Target, a Gag-like protein from Dreissena polymorpha (possibly a single domain of it): MRSVTGLIAGVPESQDLAELQRCLVFSPAMPLSDLSVTNLERVEPYRPAPPGFPRMVKITLLTSIPVPNKILVKCTNIALDIRPCPVQPVRCFNCQGFGHIASRGNCPSATICCRCAGSTCQRRCTNKIRRCANCGGLHSASYQGCPSYKKAVTIATFANFCHLVRGGEQATRT

Starting design, a 79-residue helical minibinder: DEETEREYRRLAVELYELYLAVEDGDSELRAEVVEAMEEVADLFNEYFIDYFISEEEFLRRLRRLFRRVRRLRRRVRRQ

This is the structural model for those sequences.
């Protein structure tokens, strides 16, 4: 199972999201074990939305299959498009790299300290100087201003989006 | 607009496919593809989430990005 996020436009501000979530369905034949909606929440914009533009709703899906790009509102003719959504990358707490987690043997690399990039730190780092395992800069691996983190955000956002688009299109491209 | 949505989805998929094609290749071309991806991600955030730009500005930047992606695709596919 994999978590995928997307954005839905045009949901009135007065719409109760818990009620909407109960009414969303991909297909009458779609098993919930393959694809289900796990969360809906409003996205807080930097600026107030223009009149007539409800805030976007972030939809979170749990899936083992490609995600269709449309979701239906049960008992209506309404189909909502699932749009690309920014996502934060997963950081492995064993090696500090992006795109996997340490559990289930997914990280074959040596353990690296998140604060100093050292190989000998155990439970608490005593080095006074921070060093990023990813870019080599003078900050911890968790620093969100890190150039390696920013690239990973971009790549993760596009990877998440492709799970939405490829599932709906089933197209091969050159 | 449904055609517009199809266009920006296609743009995003093409860019990610370019990234996968250059991931282990030429570092300069990879950096250019990542820069284009960063610009597209910023455009989507500014329009869909933060409401910084109008639909007209979104479409203008989207079309400019399509031209940039076409140039990158030709460079990736050259021998």
């Amino acid at each position: 199972m994999r978590s995928v996020t997307g954005l839905i436009a045009g949901v009135p501000e007065s719409q109760d999201l818990a009620e909407l979530q109960r009414c969303l369905v991909f297909s009458p034949a779609m098993p919930l074990s393959d694809l289900s909606v796990t969360n809906l929440e409003r996205v807080e914009p930097y600026r107030p939305a223009p009149p007539g533009f409800p805030r976007m709703v972030k939809i979170t899906l749990l899936t083992s299959i490609p995600v269709p790009n449309k979701i239906l509102v049960k008992c209506t003719n309404i189909a909502l498009d699932i749009r690309p959504c920014p996502v934060q990358p997963v950081r492995c707490f064993n090696c500090q790299g992006f795109g996997h987690i340490a559990s289930r043997g997914n990280c074959p690399s040596a353990t690296i300290c998140c604060r100093c990039a050292g190989s000998t730190c155990q439970r608490r780092c005593t080095n006074k100087i921070r060093r990023c395992a990813n870019c080599g800069g003078l900050h911890s691996a968790s620093y969100q201003g890190c150039p390696s983190y920013k690239k990973a955000v971009t790549i993760a956002t596009f990877a998440n989006f492709c799970h939405l688009v490829r599932g709906g299109e089933q197209a091969t491209r050159t | 607009d449904e055609e517009t949505e199809r266009e920006y989805r296609r743009l995003a998929v093409e860019l990610y496919e370019l990234y996968l094609a250059v991931e282990d290749g030429d570092s300069e071309l990879r950096a250019e593809v990542v820069e284009a991806m960063e610009e597209v991600a910023d455009l989507f955030n500014e329009y869909f989430i933060d409401y910084f730009i109008s639909e007209e500005e979104f479409l203008r930047r989207l079309r400019r990005l399509f031209r940039r992606v076409r140039r990158l695709r030709r460079r990736v596919r050259r021998q």

The site has two main parts. A helical stretch of the target presents a largely hydrophobic face (T154, I155, F158, A159, F161, C162, V165), with K150 and K151 at one end and R166 at the other. Beside it lie the target's D81, I82, R83, P84 and P86, along with L7 and N69. The binder meets this surface with helices 1 and 2, and the loop after helix 2 reaches toward target residues 45 to 54.

All structures and outcomes here come from computation, and none is a measurement. Mutations are always in the binder, and each variant is compared with its parent, the best design up to that point.

Variant Y16D has far lower predicted affinity than the parent. Y16, on helix 1, lies against the target's F158, A159 and C162, and with aspartate there the model finds no reliable binding mode. A short, charged side chain probably leaves this nonpolar patch uncovered and is costly to bury.

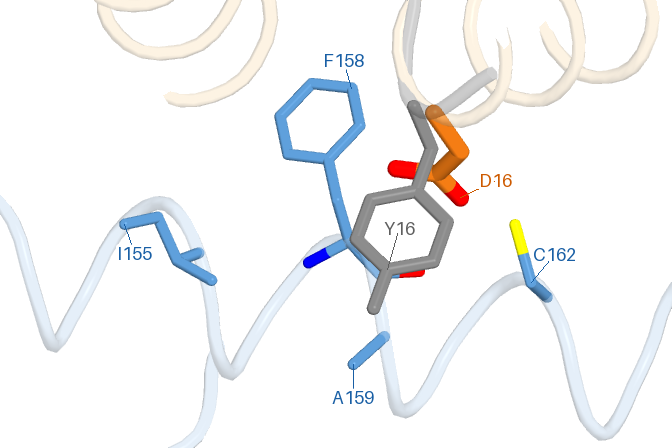
Y16D laid onto the parent's pose near target I155, F158, A159 and C162, with the old side chain gray, the new one orange and target residues blue. The close-ups each come from a single predicted structure, whose polar contacts are dashed; only those that persist from model to model count as bonds in the text.

Applied together, Y8I, F44R and F48I are predicted to be detrimental to binding. In the parent, Y8 on helix 1 and F44 on helix 2 rest on the target's P84, while F48 rests on its R83. The variant cannot be placed with confidence. Aromatic rings stack well on proline and arginine, so losing all three may matter, but their shares cannot be separated.

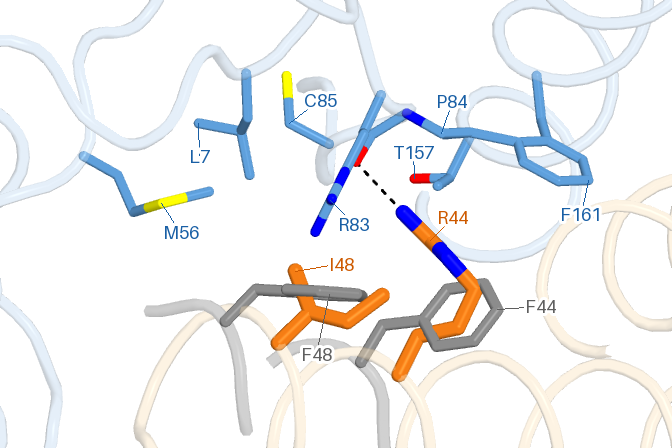
F44R and F48I near target L7, R83, P84 and F161.

What R9Q, Y16M and Y51H do to predicted binding is weaken it. R9, on helix 1, hydrogen-bonds to the backbone of the target's I82 and lies across its F161 and V165. The binder's loop residue Y51 touches the target's P45, A49, P50 and F53 and hydrogen-bonds to the backbone of P54. With both changed and the Y16 ring gone, no dependable pose emerges, and no single mutation can be blamed.

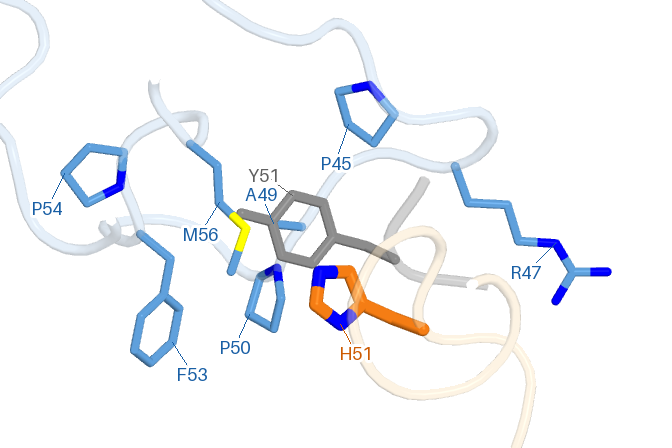
Y51H near target P45, A49, P50, F53 and P54.

The predicted effect of R9Q, A41I and R77F is roughly neutral. Q9 gives up the hydrogen bond to the target's I82 but lies against its P84 and V165. On helix 2, A41 only grazes the target's F158, whereas I41 reaches T154, T157 and F158. Position 77, on helix 3, makes no lasting contact either way. Gains and losses may cancel, and the parent is kept.

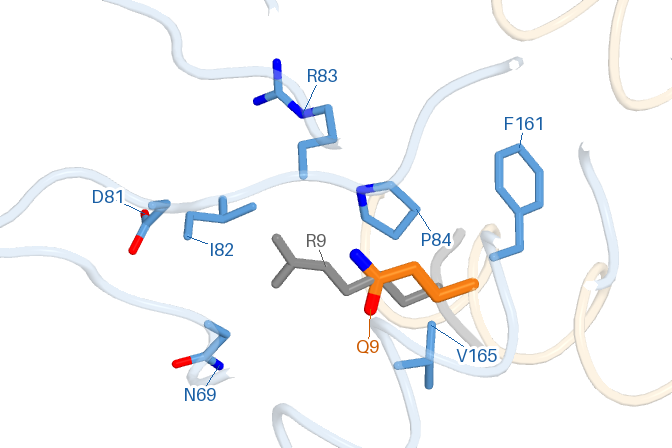
R9Q near target I82, P84, F161 and V165.

Variant E5T, Y16S, E17Y is modelled as affinity-lowering. On helix 1 of the parent, E5 forms a salt bridge with the target's R83 while sitting close to its like-charged D81, and E17 pairs with the target's R166. The variant has no trustworthy pose. Shrinking Y16 to a small polar residue is a plausible cause, though the loss of both acidic side chains may contribute.

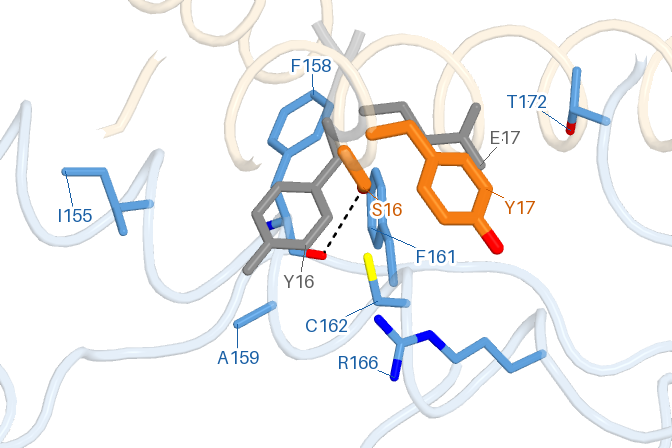
Y16S and E17Y near target F158, A159, C162 and R166.

For Y16N, the expected consequence for complex formation is a loss. The tyrosine's contacts with the target's F158, A159 and C162 give way to an uncertain placement. Asparagine resembles aspartate in size but is neutral, which suggests that charge is only part of the problem at this position.

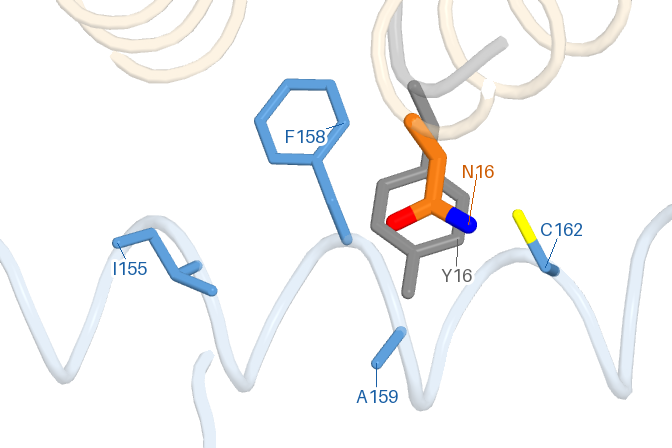
Y16N near target I155, F158, A159 and C162.

Variant V13A has lower predicted affinity than the parent. V13, on helix 1, sits against the target's V165, and the alanine variant does not dock convincingly. Alanine generally favors helices, so lost hydrophobic contact is a likelier explanation than a weakened helix.

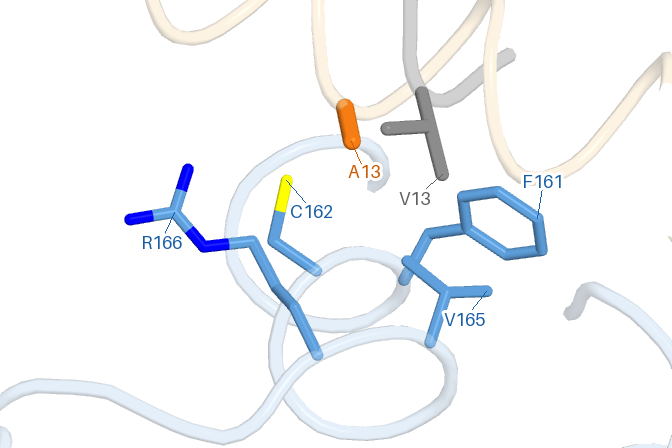
V13A near target F161, C162, V165 and R166.

Applied to this binder, Y16Q is predicted to be strongly detrimental. Again the model cannot settle on a pose. Glutamine reaches farther than asparagine, but its polar amide seems a poor substitute for a broad ring against the target's F158, A159 and C162.

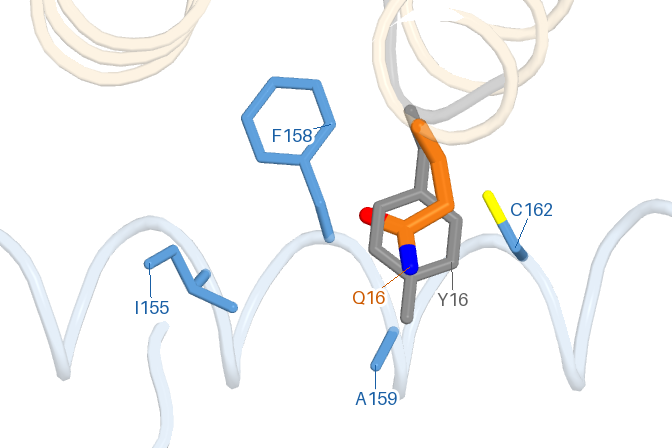
Y16Q near target I155, F158, A159 and C162.

R9M leaves predicted binding about as it is. Methionine cannot make the arginine's hydrogen bond to the target's I82, but it keeps the contacts with F161 and V165 and adds one with P84. A long, flexible side chain may supply much of what this position needs, even without a charge. The mutation is not carried forward.

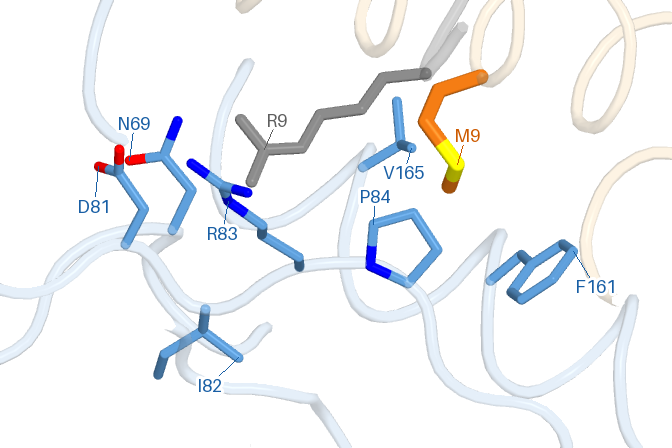
R9M near target I82, P84, F161 and V165.

The predicted effect of A12Q, Y16M and Y51M is highly unfavorable. A12, on helix 1, fits against the target's F158 and F161, where a larger polar residue would probably be crowded. The variant also loses the rings of Y16 and Y51 and yields no reliable complex, so crowding is only one possible cause.

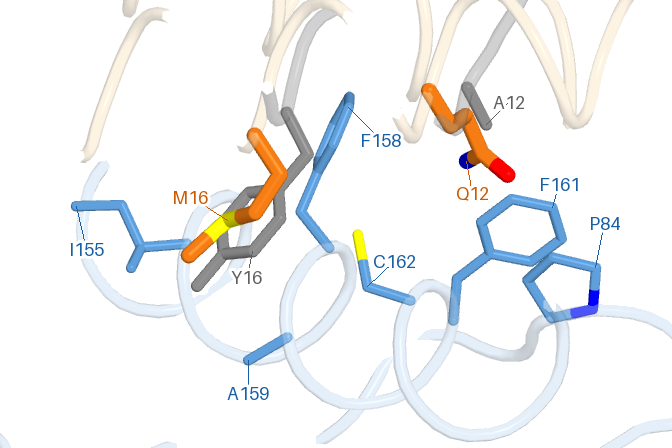
Y16M and A12Q near target F158, A159, F161 and C162.

Variant Y16K is modelled as sharply affinity-lowering. No credible pose replaces the tyrosine's packing on the target's F158, A159 and C162. Acidic, neutral polar and basic replacements all fare poorly, which points to a need for bulky, largely nonpolar surface here.

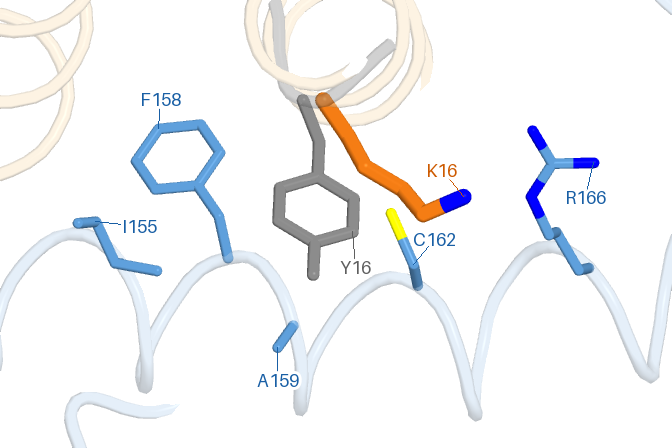
Y16K laid onto the parent's pose near target F158, A159, C162 and R166.

For Y19K, the expected consequence for complex formation is a large loss. Y19, farther along helix 1, covers the target's I155, and with lysine the binder's position becomes uncertain. The ring probably extends the hydrophobic cover over the target helix in a way that a slender, charged chain cannot.

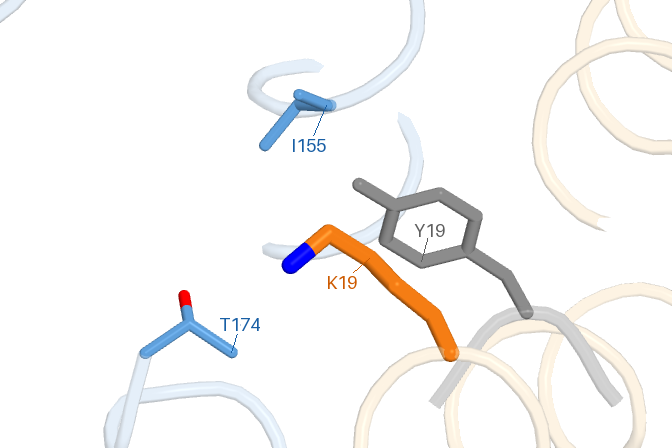
Y19K near target I155 and T174.

Variant E5S has far higher predicted affinity than the parent. E5 pairs with the target's R83 but also presses against its acidic D81, whereas S5 only brushes the target's N69. The binder's R9 now reaches N69 too, and its F48 gains contact with the target's P84. Relief of charge repulsion and crowding plausibly outweighs the lost salt bridge. This variant becomes the parent.

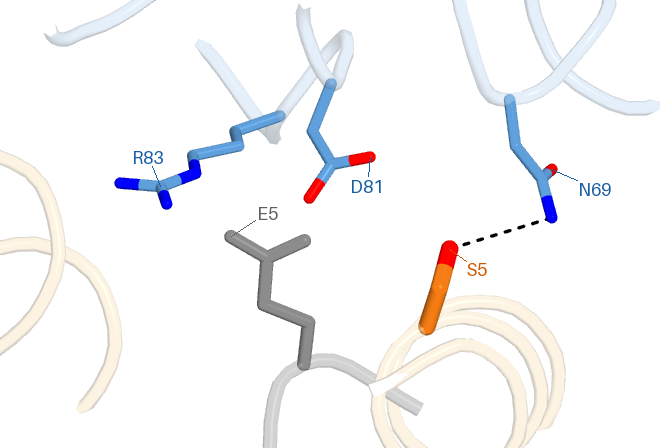
E5S near target N69, D81 and R83.

Applied to the new parent, V13I is predicted to be strongly detrimental. V13 here touches the target's C162 and V165, while I13 keeps only V165, and a hydrogen bond from the binder's R9 to the target's N69 disappears. These small changes do not fully explain the drop. Since alanine also fares worse, the space may be closely matched to valine.

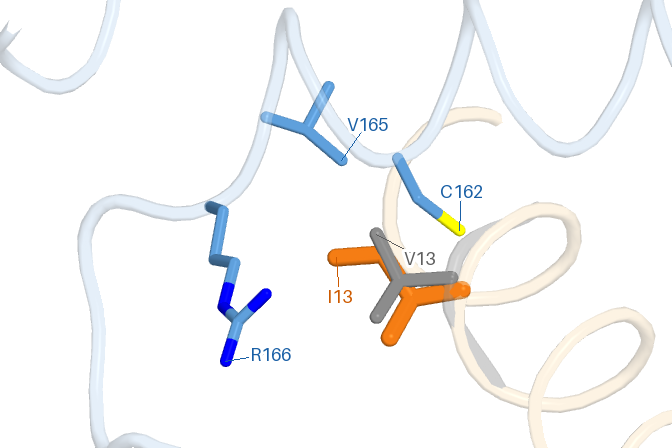
V13I near target C162, V165 and R166.

What V40T, D50N and L62I do to predicted binding is weaken it greatly. On helix 2, T40 still meets the target's F158, but brings a hydroxyl to a nonpolar contact. N50 gains packing and a backbone hydrogen bond with the target's Y46, where D50 only skims its P50. Position 62, on helix 3, stays clear of the target. Elsewhere, the binder's R9 loses contact with the target's N69 and I82, and F48 leaves the target's P84. The gain at Y46 evidently does not compensate, though the responsible mutation is unclear.

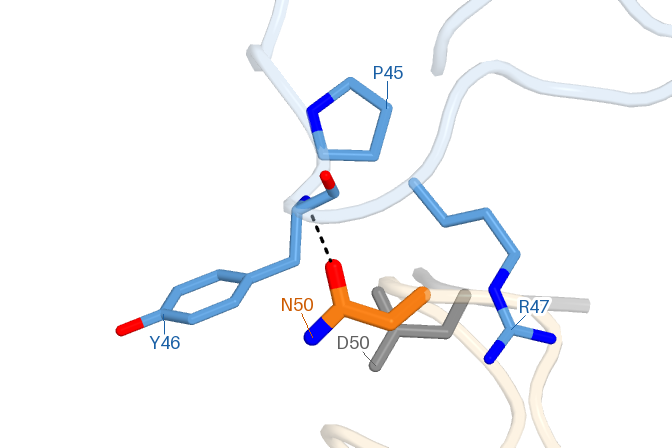
D50N near target P45, Y46 and R47.

The predicted effect of Y19D, V34I and F48M is highly unfavorable. In the parent, Y19 covers the target's I155, V34 on helix 2 touches its K151, and F48 lies on its R83 and P84. The variant has no well-defined pose. A charge at position 19 is a reasonable suspect, given Y19K, but the other mutations are not tested alone.

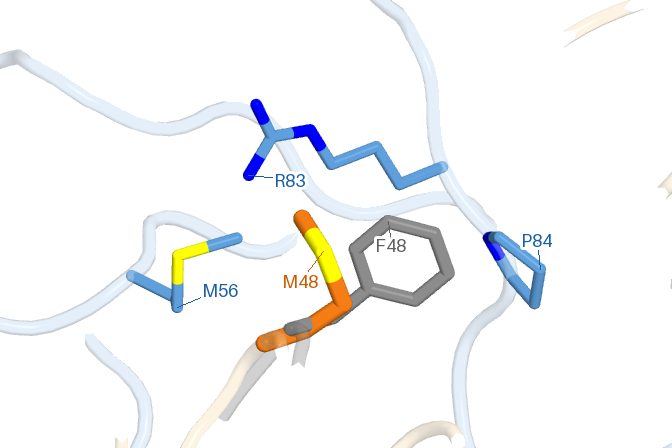
F48M laid onto the parent's pose near target M56, R83 and P84.

Variant E38V, Y51G, R73E is modelled as affinity-enhancing. On helix 2, V38 keeps the glutamate's contact with the target's T154 and adds K150, which also forms a new salt bridge with the binder's D42. G51 gives up the tyrosine's packing and hydrogen bond, barely reaching the target's F53, and position 73 on helix 3 has no lasting contact before or after. A better fit around K150 may explain the gain, but no mutation is isolated. All three pass into the new parent.

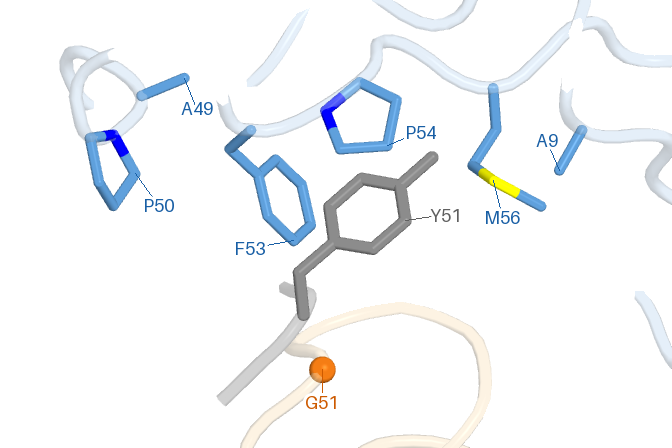
Y51G near target A49, P50, F53 and P54.

For R9Y, the expected consequence for complex formation is a large loss. R9 lies against the target's N69, F161 and V165 and hydrogen-bonds to the I82 backbone. Y9 keeps V165 but otherwise moves to R83 and P84, hydrogen-bonding to the P84 backbone. The binder shifts, and its Y8, V34 and M37 lose contact with the target's P84, K151 and I155, respectively. Since flexible side chains are tolerated in an earlier parent, the rigid ring probably forces this displacement.

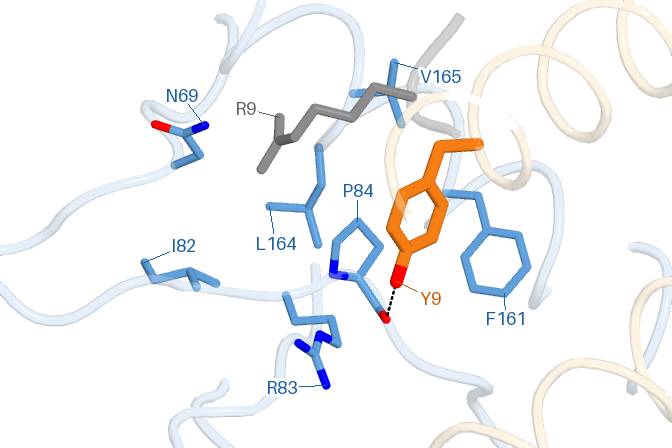
R9Y near target N69, I82, R83, P84, F161 and V165.

The best design overall carries E5S, E38V, Y51G and R73E. Its interface is confidently modelled, and its predicted binding is far better than that of the starting design.

Final sequence: DEETSREYRRLAVELYELYLAVEDGDSELRAEVVEAMVEVADLFNEYFIDGFISEEEFLRRLRRLFRRVRRLERRVRRQ

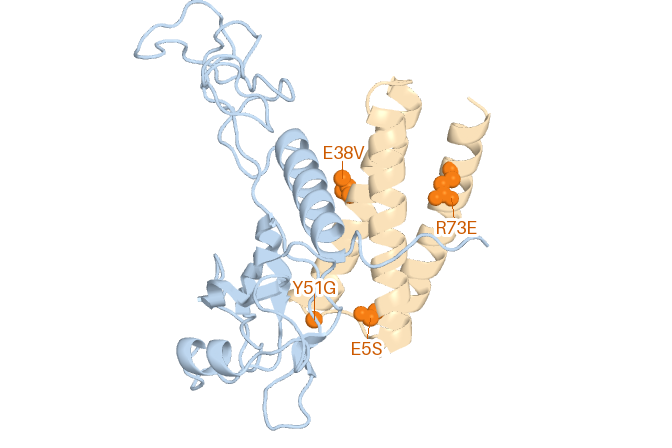
The whole final complex, with the target pale blue, the binder pale orange and the side chains that differ from the start as orange spheres.

The predictions favor a binder that covers the target's hydrophobic helix, from I155 to V165, with closely fitted side chains. That means tyrosine at binder positions 16 and 19 and valine at 13, with A12, L15, M37 and V40 gathered around the target's F158. Position 9 suits a long, flexible residue such as arginine, and position 5 favors the small, neutral serine beside the target's D81. The best design also keeps the aromatic Y8, F44 and F48 on the target's P84, and places E17 and D42 opposite its R166 and K150, though none of these is tested alone. The loop contacts of Y51 appear dispensable.

The predictions argue against replacing Y16 with polar or charged residues, putting a charge at 19, making 13 larger or smaller, placing a rigid ring at 9, or keeping glutamate at 5, where it approaches the target's D81.